Editing an antibody against a very-short-patch-repair endonuclease

A histidine in a loop between two helical stretches, with acidic residues on either side, marks this site on the very-short-patch-repair endonuclease from Bacteroidales. The binder is an antibody Fv. All structures and binding effects described here are predicted by computer rather than measured in a laboratory.

Target: MRNEDDKLMNRKDQKGNRKRLRRTATPSEKGLWKLLKELRPYGILFHRQHSIGKYIVDFYCPKIRLVIELDGQSHVGNEEYDIYREEYIKQVAGVRFLRYENKFVFEHPDCILADIKEIWNSCL

Starting design: VH: QVQLVQSGAEVKKPGASVKVSCKASGYDFTSYNMNWMRQAPGQGLEWMGWINLIIDSITYADKFQGRVTFTLDTSISTAYMELSRLRSDDTAVYYCARNLSGTSAVDYWGQGTLVTVSS VL: DVVMTQSPLSLPVTLGQPASISCRSSQSLVSSRGKNFLHWYLQKPGQSPQLLIYLASNRASGVPDRFSGSGSGTDFTLKISRVEAEDVGVYYCMQSLDHPRTFGQGTKLEIK

Computed backbone of the complex, before any changes:
Amino acid sequence: MRNEDDKLMNRKDQKGNRKRLRRTATPSEKGLWKLLKELRPYGILFHRQHSIGKYIVDFYCPKIRLVIELDGQSHVGNEEYDIYREEYIKQVAGVRFLRYENKFVFEHPDCILADIKEIWNSCL
Amino acid sequence: QVQLVQSGAEVKKPGASVKVSCKASGYDFTSYNMNWMRQAPGQGLEWMGWINLIIDSITYADKFQGRVTFTLDTSISTAYMELSRLRSDDTAVYYCARNLSGTSAVDYWGQGTLVTVSS
Amino acid sequence: DVVMTQSPLSLPVTLGQPASISCRSSQSLVSSRGKNFLHWYLQKPGQSPQLLIYLASNRASGVPDRFSGSGSGTDFTLKISRVEAEDVGVYYCMQSLDHPRTFGQGTKLEIK
């Protein structure tokens, strides 16, 4: 089976970009990671800080090609870059995106889990 | 099998505090949210807030901010709601309730705890 | 806060006849994923509330199929196709999209 799988997406040439993006996890990122770990018993496994082409994404589930990202305040004002980056990632890897505001993790954790399970079930 | 058993009725004076317990059984306590609601006699339901046990996050409705505290003892699968500086209009039945997984709906309710604040 | 308005507040019904309860929200309850975060509860006399309908139209486990929910956005309806004696109580809608989560005032269903 030929695809744009995890082996391609985790290439060594992205190591430098991951180091440049390395930072202390925010409360929202820690909260989302805790939520994602609750999906492990269902076989739904995410990786943090995963490379796709020349970009690093916050969270990635290879089995359903799902990227999850938090829209922090640092992304405001860079809409053209974010649109280009997302389109590039979609073209290179054929991935689906879920984006949430940081507060969404705390206000609607059930919604995030439900969205992921819906996508997971539609791919089975 | 899912069961939420609350502590017994209480009578309090204005200015006091009350702590209501909610013991959970029949499910994985740390995998769900715990909501608190109240209902004054003859009135409707009011959401007081919740604890998300997965991410250790607490939200209080603004009306109760500063007077209510939610705590847990996961070793005995028990949630607590403490309301301080009680007033006569805090007389109500207080409920704990668990979410229906993945929907934000609340599906299992405790039996309720009547708190009477007598002037 | 999202205001939930139920109609009617009092609903006398003859046994075996249909009943309909309206719930309107002050803002849309549709998430960006297209789900309506509106739920229906029944509080029978002397009991805790019980979930009937979640996400506007899904029946909770054990709820008879004479109960159905519909609507989207700001306007929602709970229907009972044939009212039975055990359906007596107060019906509440609740929104869970925005905090604080809020309930309607309740609709008291009685057998006349």

Binder residues are labelled HC (heavy chain) or LC (light chain) and numbered sequentially along each chain; unlabelled residues belong to the target. Initially, the second HC binding loop rests against Leu35, Phe106 and Pro109, while the LC reaches His108 and Asp115.

Q: What does HC Ile55Glu + LC Phe37Trp do?

A: Predicted affinity is about unchanged, so the starting design stays. The variant docks differently: HC Glu55 meets Ser122 instead of Gly31, Leu35 and Phe106, and LC Trp37 leaves Cys111 for Glu118 and Cys123.

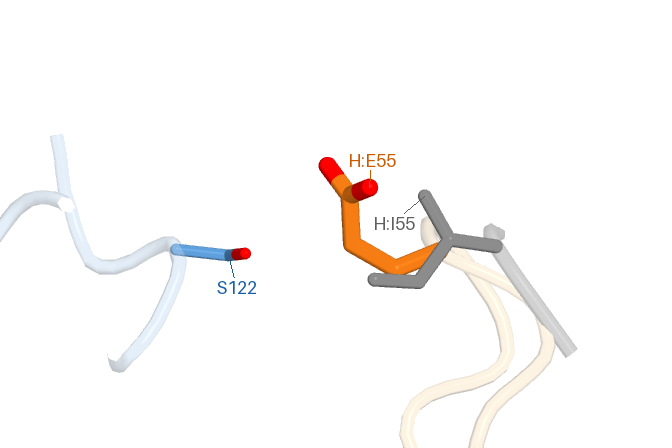
HC Ile55Glu near Ser122, with the old binder overlaid on the new pose (old side chain gray, new orange, target residues blue). Dashes in these pictures mark polar contacts in a single prediction; the text goes by what most predictions agree on, which may be fewer bonds.

Q: How does HC Asp56Thr + HC Ser104Asn fare?

A: The predicted effect is neutral, and neither edit is kept. HC Thr56 loses the salt bridge to Lys34, while HC Asn104 gains hydrogen bonds to His108 and the Glu107 backbone. Loss and gain may cancel.

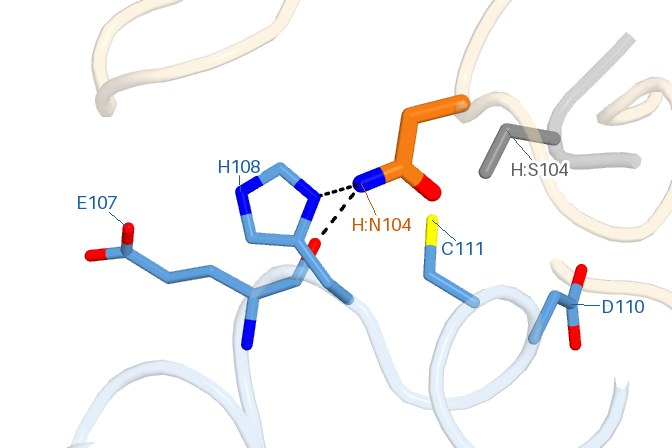
HC Ser104Asn beside Glu107, His108 and Asp110.

Q: What about HC Ile54Leu + HC Leu100Arg?

A: This pair is predicted to strengthen binding and is kept. HC Leu54 retains Leu35 and exchanges Glu38 for Pro109 and Asp110, perhaps because leucine's branching fits better. HC Arg100 brings positive charge to the edge of Asp110, where leucine had no lasting contact. Elsewhere, HC Asn52 gains a hydrogen bond to the Phe106 backbone, and HC Asn99 loses its bond to Asp110.

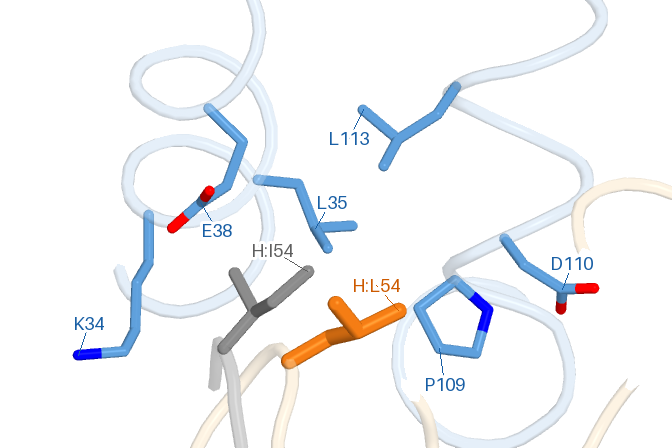
HC Ile54Leu among Leu35, Pro109 and Asp110.

Q: Does LC Arg33Tyr + LC His99Phe change anything?

A: Predicted binding stays level with the best design so far, which is retained. LC Tyr33 lies against Tyr100 and Phe104 but gives up the Asp115 salt bridge, and LC Phe99 touches Glu107 as histidine did. HC Asp56 also loses its salt bridge, so added packing may merely offset lost charge pairs.

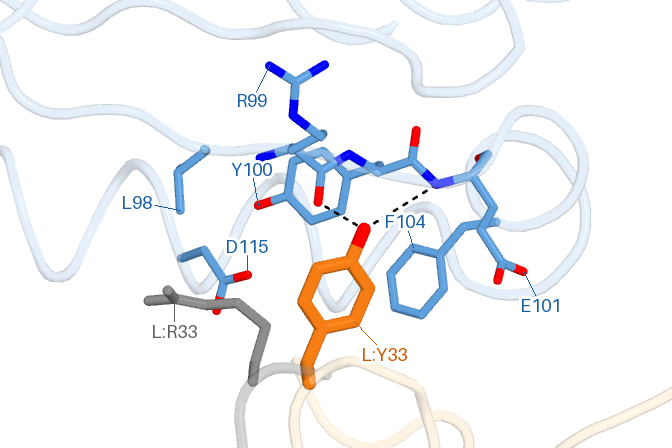
LC Arg33Tyr near Tyr100, Phe104 and Asp115.

Q: What follows from HC Asn99Thr + LC Ser96Ala?

A: Predicted affinity increases, and both edits carry forward. Before and after, these positions only graze Asp110 and His108, respectively, so their contacts do not explain the gain.

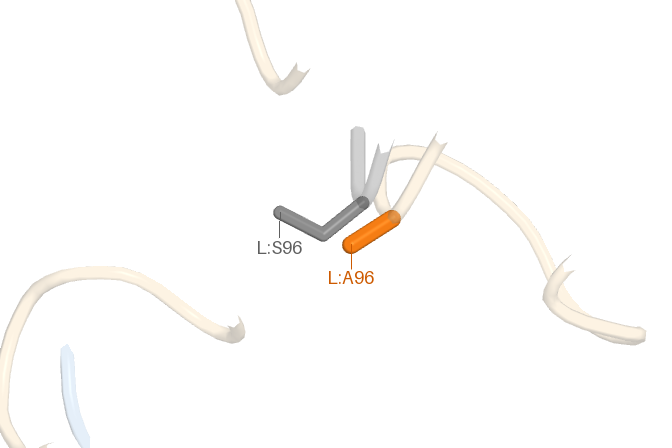
LC Ser96Ala, with no target residue close enough to draw.

Q: And HC Asn52Val + HC Gly102His?

A: The variant is far less likely to bind, by the model, and is dropped. No reliable complex emerges. Valine cannot make the side-chain hydrogen bond that asparagine offers the Phe106 backbone, and histidine may crowd the loop where glycine's backbone bonded to Asp110.

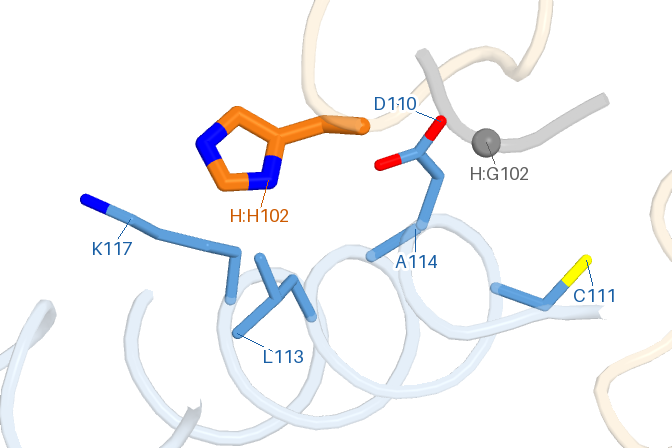
HC Gly102His near Asp110, Leu113 and Ala114.

Q: What happens with HC Leu54Ser + HC Ser104Arg + LC Arg33Ile + LC Phe37Trp?

A: Predicted affinity decreases sharply, and the edits are discarded. The binder's placement becomes uncertain. The replaced residues supplied nonpolar packing, hydrogen bonds to His108 and Asp110, and the Asp115 salt bridge, so no single edit can be blamed.

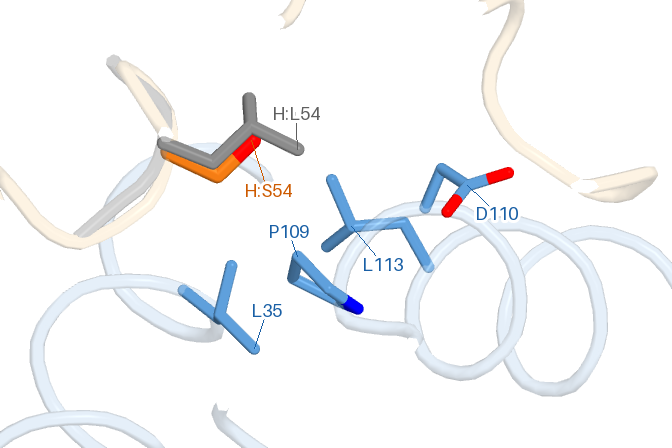
HC Leu54Ser near Leu35, Pro109 and Leu113, with the variant overlaid on the earlier pose.

Q: How does HC Ser101Gly + HC Ser104Ala compare?

A: The predicted effect is strongly negative, so neither stays. Lacking a hydroxyl, HC Ala104 loses the hydrogen bonds to His108 and Asp110, a plausible cause. HC Gly101 still only skims Asp110, though it may loosen the loop.

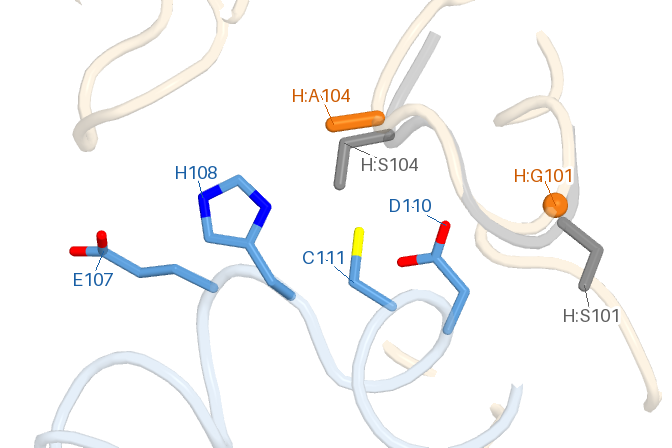
HC Ser104Ala and HC Ser101Gly beside His108 and Asp110.

Q: What comes of HC Leu54Gly + HC Thr103Ser + LC Arg33Tyr + LC His99Phe?

A: Modelled affinity hardly moves, and the variant is set aside. HC Gly54 sheds leucine's packing, and the bonds to Phe106 and Lys34 disappear. In possible compensation, LC Tyr33 adds Cys111 packing and hydrogen-bonds to Asp115 in place of the salt bridge, while LC Phe99 reaches Phe106. HC Ser103 preserves the backbone bond to Asp110.

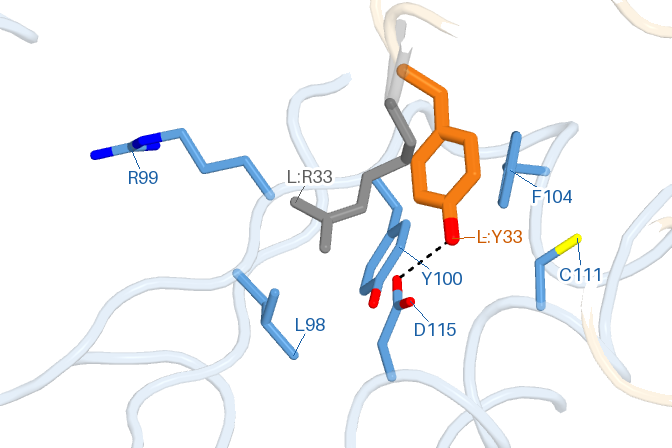
LC Arg33Tyr among Tyr100, Phe104, Cys111 and Asp115.

Q: What about HC Leu54Val + HC Thr99Asn + HC Ser104Asn + LC Arg33Leu?

A: This set is predicted to weaken binding greatly and is dropped. Without a dependable structure, the cause is uncertain. LC Leu33 cannot form the Asp115 salt bridge, and HC Asn104 may not reproduce serine's bonds to Asp110.

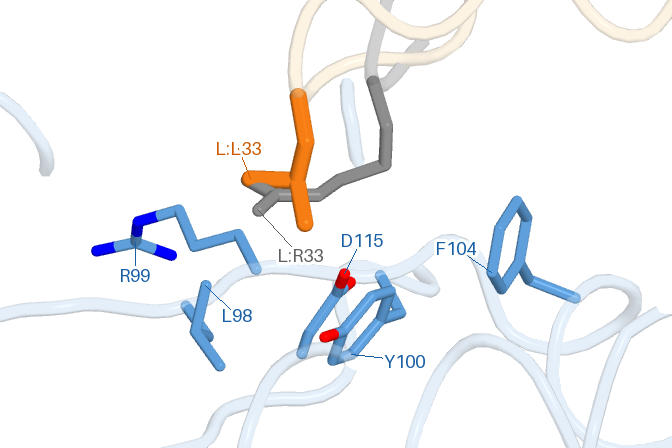
LC Arg33Leu near Tyr100, Phe104 and Asp115.

Q: What does HC Thr99Lys + HC Arg100Phe do?

A: Predicted affinity falls steeply, and the pair is rejected. The model finds no convincing arrangement. Both old residues only brushed Asp110, so lost contacts explain little; the new side chains might distort the loop.

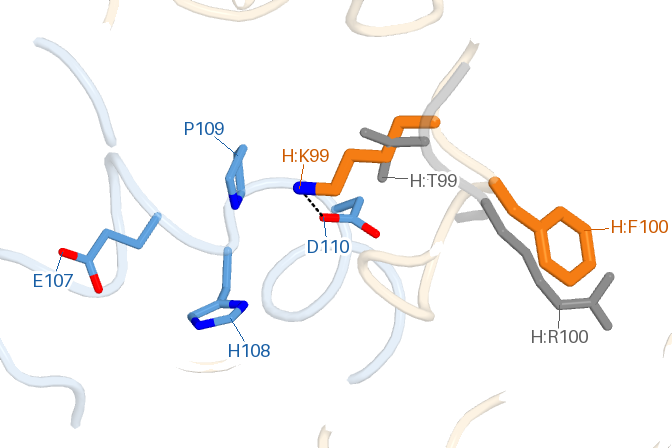
HC Thr99Lys and HC Arg100Phe near His108 and Asp110.

Q: How does HC Ser101Ile + HC Thr103Ser + LC Lys35Arg + LC Leu97Phe fare?

A: By the model, it is more likely to bind and becomes the best design so far. LC Arg35 lies against Cys111 and forms a salt bridge with Asp115, which lysine scarcely reached. HC Ile101 now presses against Asp110, while HC Ser103 and LC Phe97 keep their backbone bonds to Asp110 and His108, respectively. The added contacts probably help, though no edit is isolated.

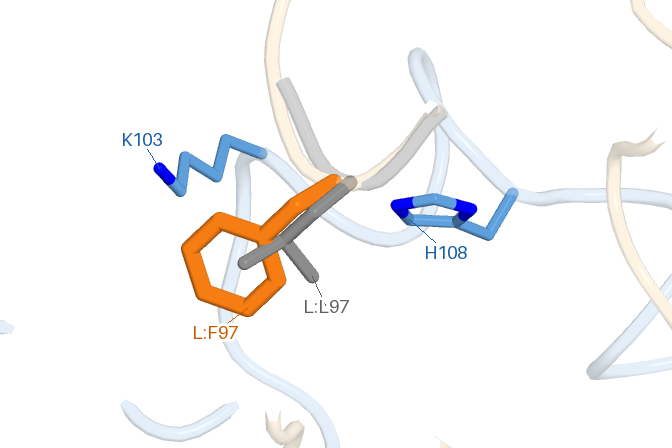
LC Leu97Phe beside Lys103 and His108.

Q: And LC Arg33Tyr + LC Asp98Thr?

A: No clear change in binding is predicted, so the pair is not adopted. LC Thr98 trades a Lys103 salt bridge and a like-charge encounter with Glu107 for a hydrogen bond to Glu107. LC Tyr33 bonds to the Arg99 backbone but forfeits the Asp115 salt bridge.

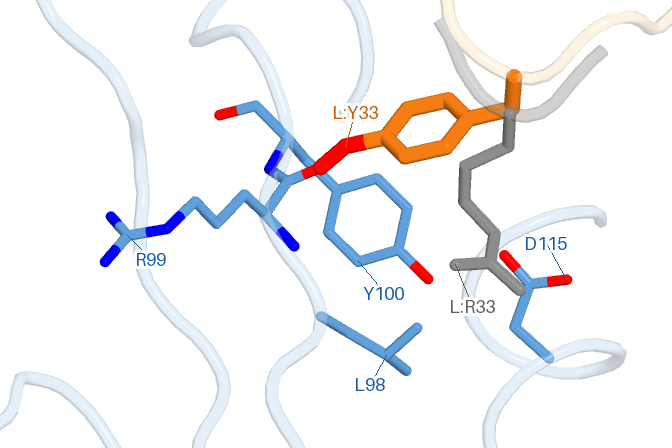
LC Arg33Tyr near Arg99, Tyr100 and Asp115.

Q: What follows from LC Arg35Leu + LC Ala96Leu?

A: Binding is predicted to weaken greatly, and neither edit is kept. LC Leu35 loses both Cys111 and Asp115. LC Leu96 keeps its backbone bond to His108, but LC Phe97 loses its own and HC Trp50 leaves Pro109, suggesting a shifted interface.

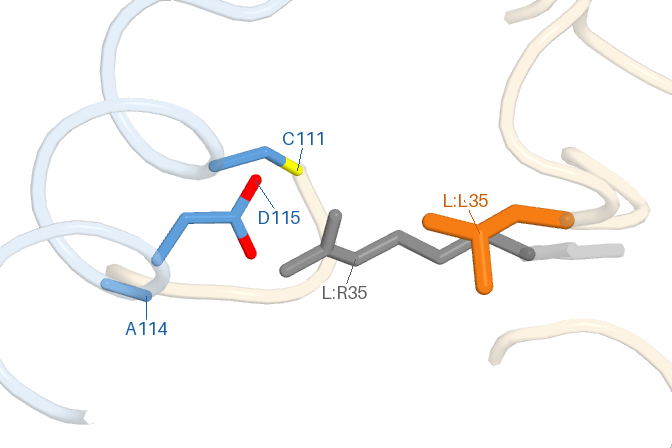
LC Arg35Leu near Cys111, Ala114 and Asp115.

Q: What happens with LC Asn36Gln + LC Asp98Thr?

A: The predicted effect is positive, and both carry forward. LC Thr98 hydrogen-bonds to Lys103 and Glu107, whereas aspartate paired with the former but probably repelled the latter. LC position 36 makes no lasting contact either way, although an indirect contribution is possible.

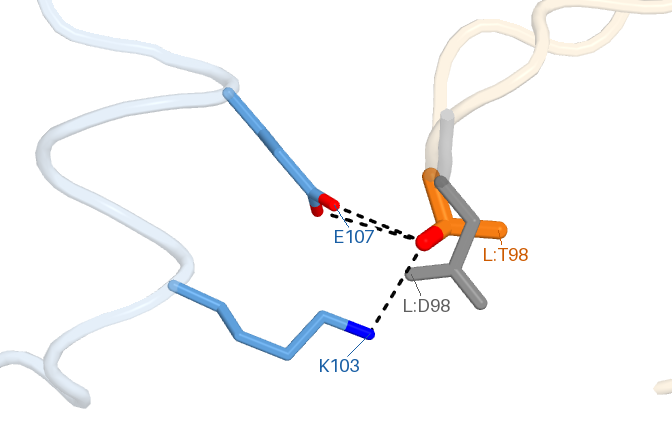
LC Asp98Thr beside Lys103 and Glu107.

Q: How does LC Arg35His + LC Phe37Val compare?

A: Predicted affinity decreases markedly, and the variant is discarded. It has no trustworthy pose. Histidine, shorter and mostly neutral, probably cannot sustain the Asp115 salt bridge, and valine lacks the ring that covered Phe104, His108 and Cys111.

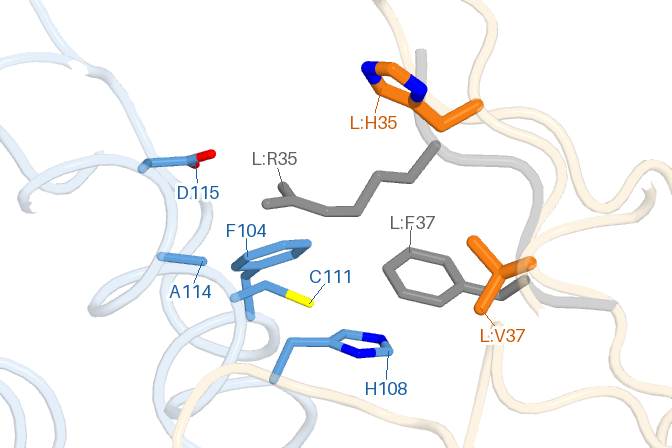
LC Arg35His and LC Phe37Val near Phe104, Cys111 and Asp115, with the variant overlaid on the earlier pose.

Q: What comes of HC Ile55Lys + LC Arg35Gln?

A: The model makes binding much less likely, so the pair is dropped. The complex cannot be placed reliably. Lysine would put charge where isoleucine met nonpolar Gly31, Leu35, Val105 and Phe106, while glutamine removes a charge that paired with Asp115.

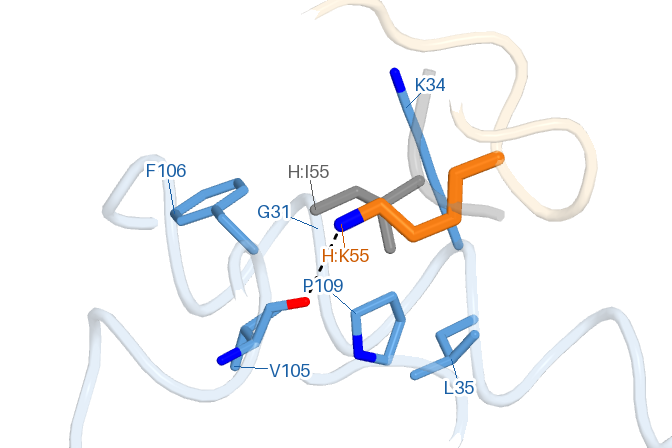
HC Ile55Lys among Gly31, Leu35, Val105 and Phe106.

The best design overall is the one completed by LC Asn36Gln + LC Asp98Thr, and it is predicted to bind far better than the start. It also carries HC Ile54Leu + HC Asn99Thr + HC Leu100Arg + HC Ser101Ile + HC Thr103Ser + LC Lys35Arg + LC Ser96Ala + LC Leu97Phe.

Final design: VH: QVQLVQSGAEVKKPGASVKVSCKASGYDFTSYNMNWMRQAPGQGLEWMGWINLLIDSITYADKFQGRVTFTLDTSISTAYMELSRLRSDDTAVYYCARTRIGSSAVDYWGQGTLVTVSS VL: DVVMTQSPLSLPVTLGQPASISCRSSQSLVSSRGRQFLHWYLQKPGQSPQLLIYLASNRASGVPDRFSGSGSGTDFTLKISRVEAEDVGVYYCMQAFTHPRTFGQGTKLEIK

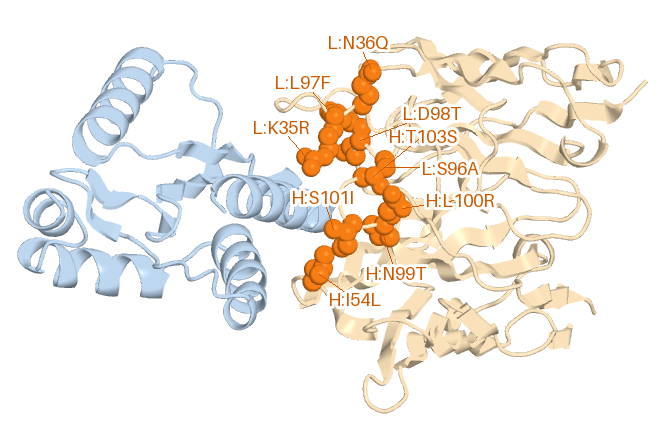
The final complex, with the target pale blue, the binder pale orange and side chains that differ from the start as orange spheres.

The predictions favor a hydrogen-bonded centre around His108 and Asp110. Small residues at HC 102 to 104 present their backbone to Asp110, the HC Ser104 hydroxyl reaches both target residues, and the backbones of LC Ala96 and LC Phe97 hold His108. Around this centre, they favor nonpolar HC Trp50, HC Leu54 and HC Ile55 over the patch spanning Leu35, Phe106 and Pro109, HC Asn52 at the Phe106 backbone, and aromatic LC Phe37 against Phe104 and Cys111. Arginine at LC 35 suits Asp115, and neutral, polar threonine at LC 98 suits the opposite charges of Lys103 and Glu107.

Tyrosine at LC 33 appears tolerated, as does glycine at HC 54 in one combination. Since edits always came in groups, the cautions are inferences: the predictions disfavor removing the charge at LC 35, stripping the HC Ser104 hydroxyl, or crowding HC 99, HC 102 and HC 104 with large side chains.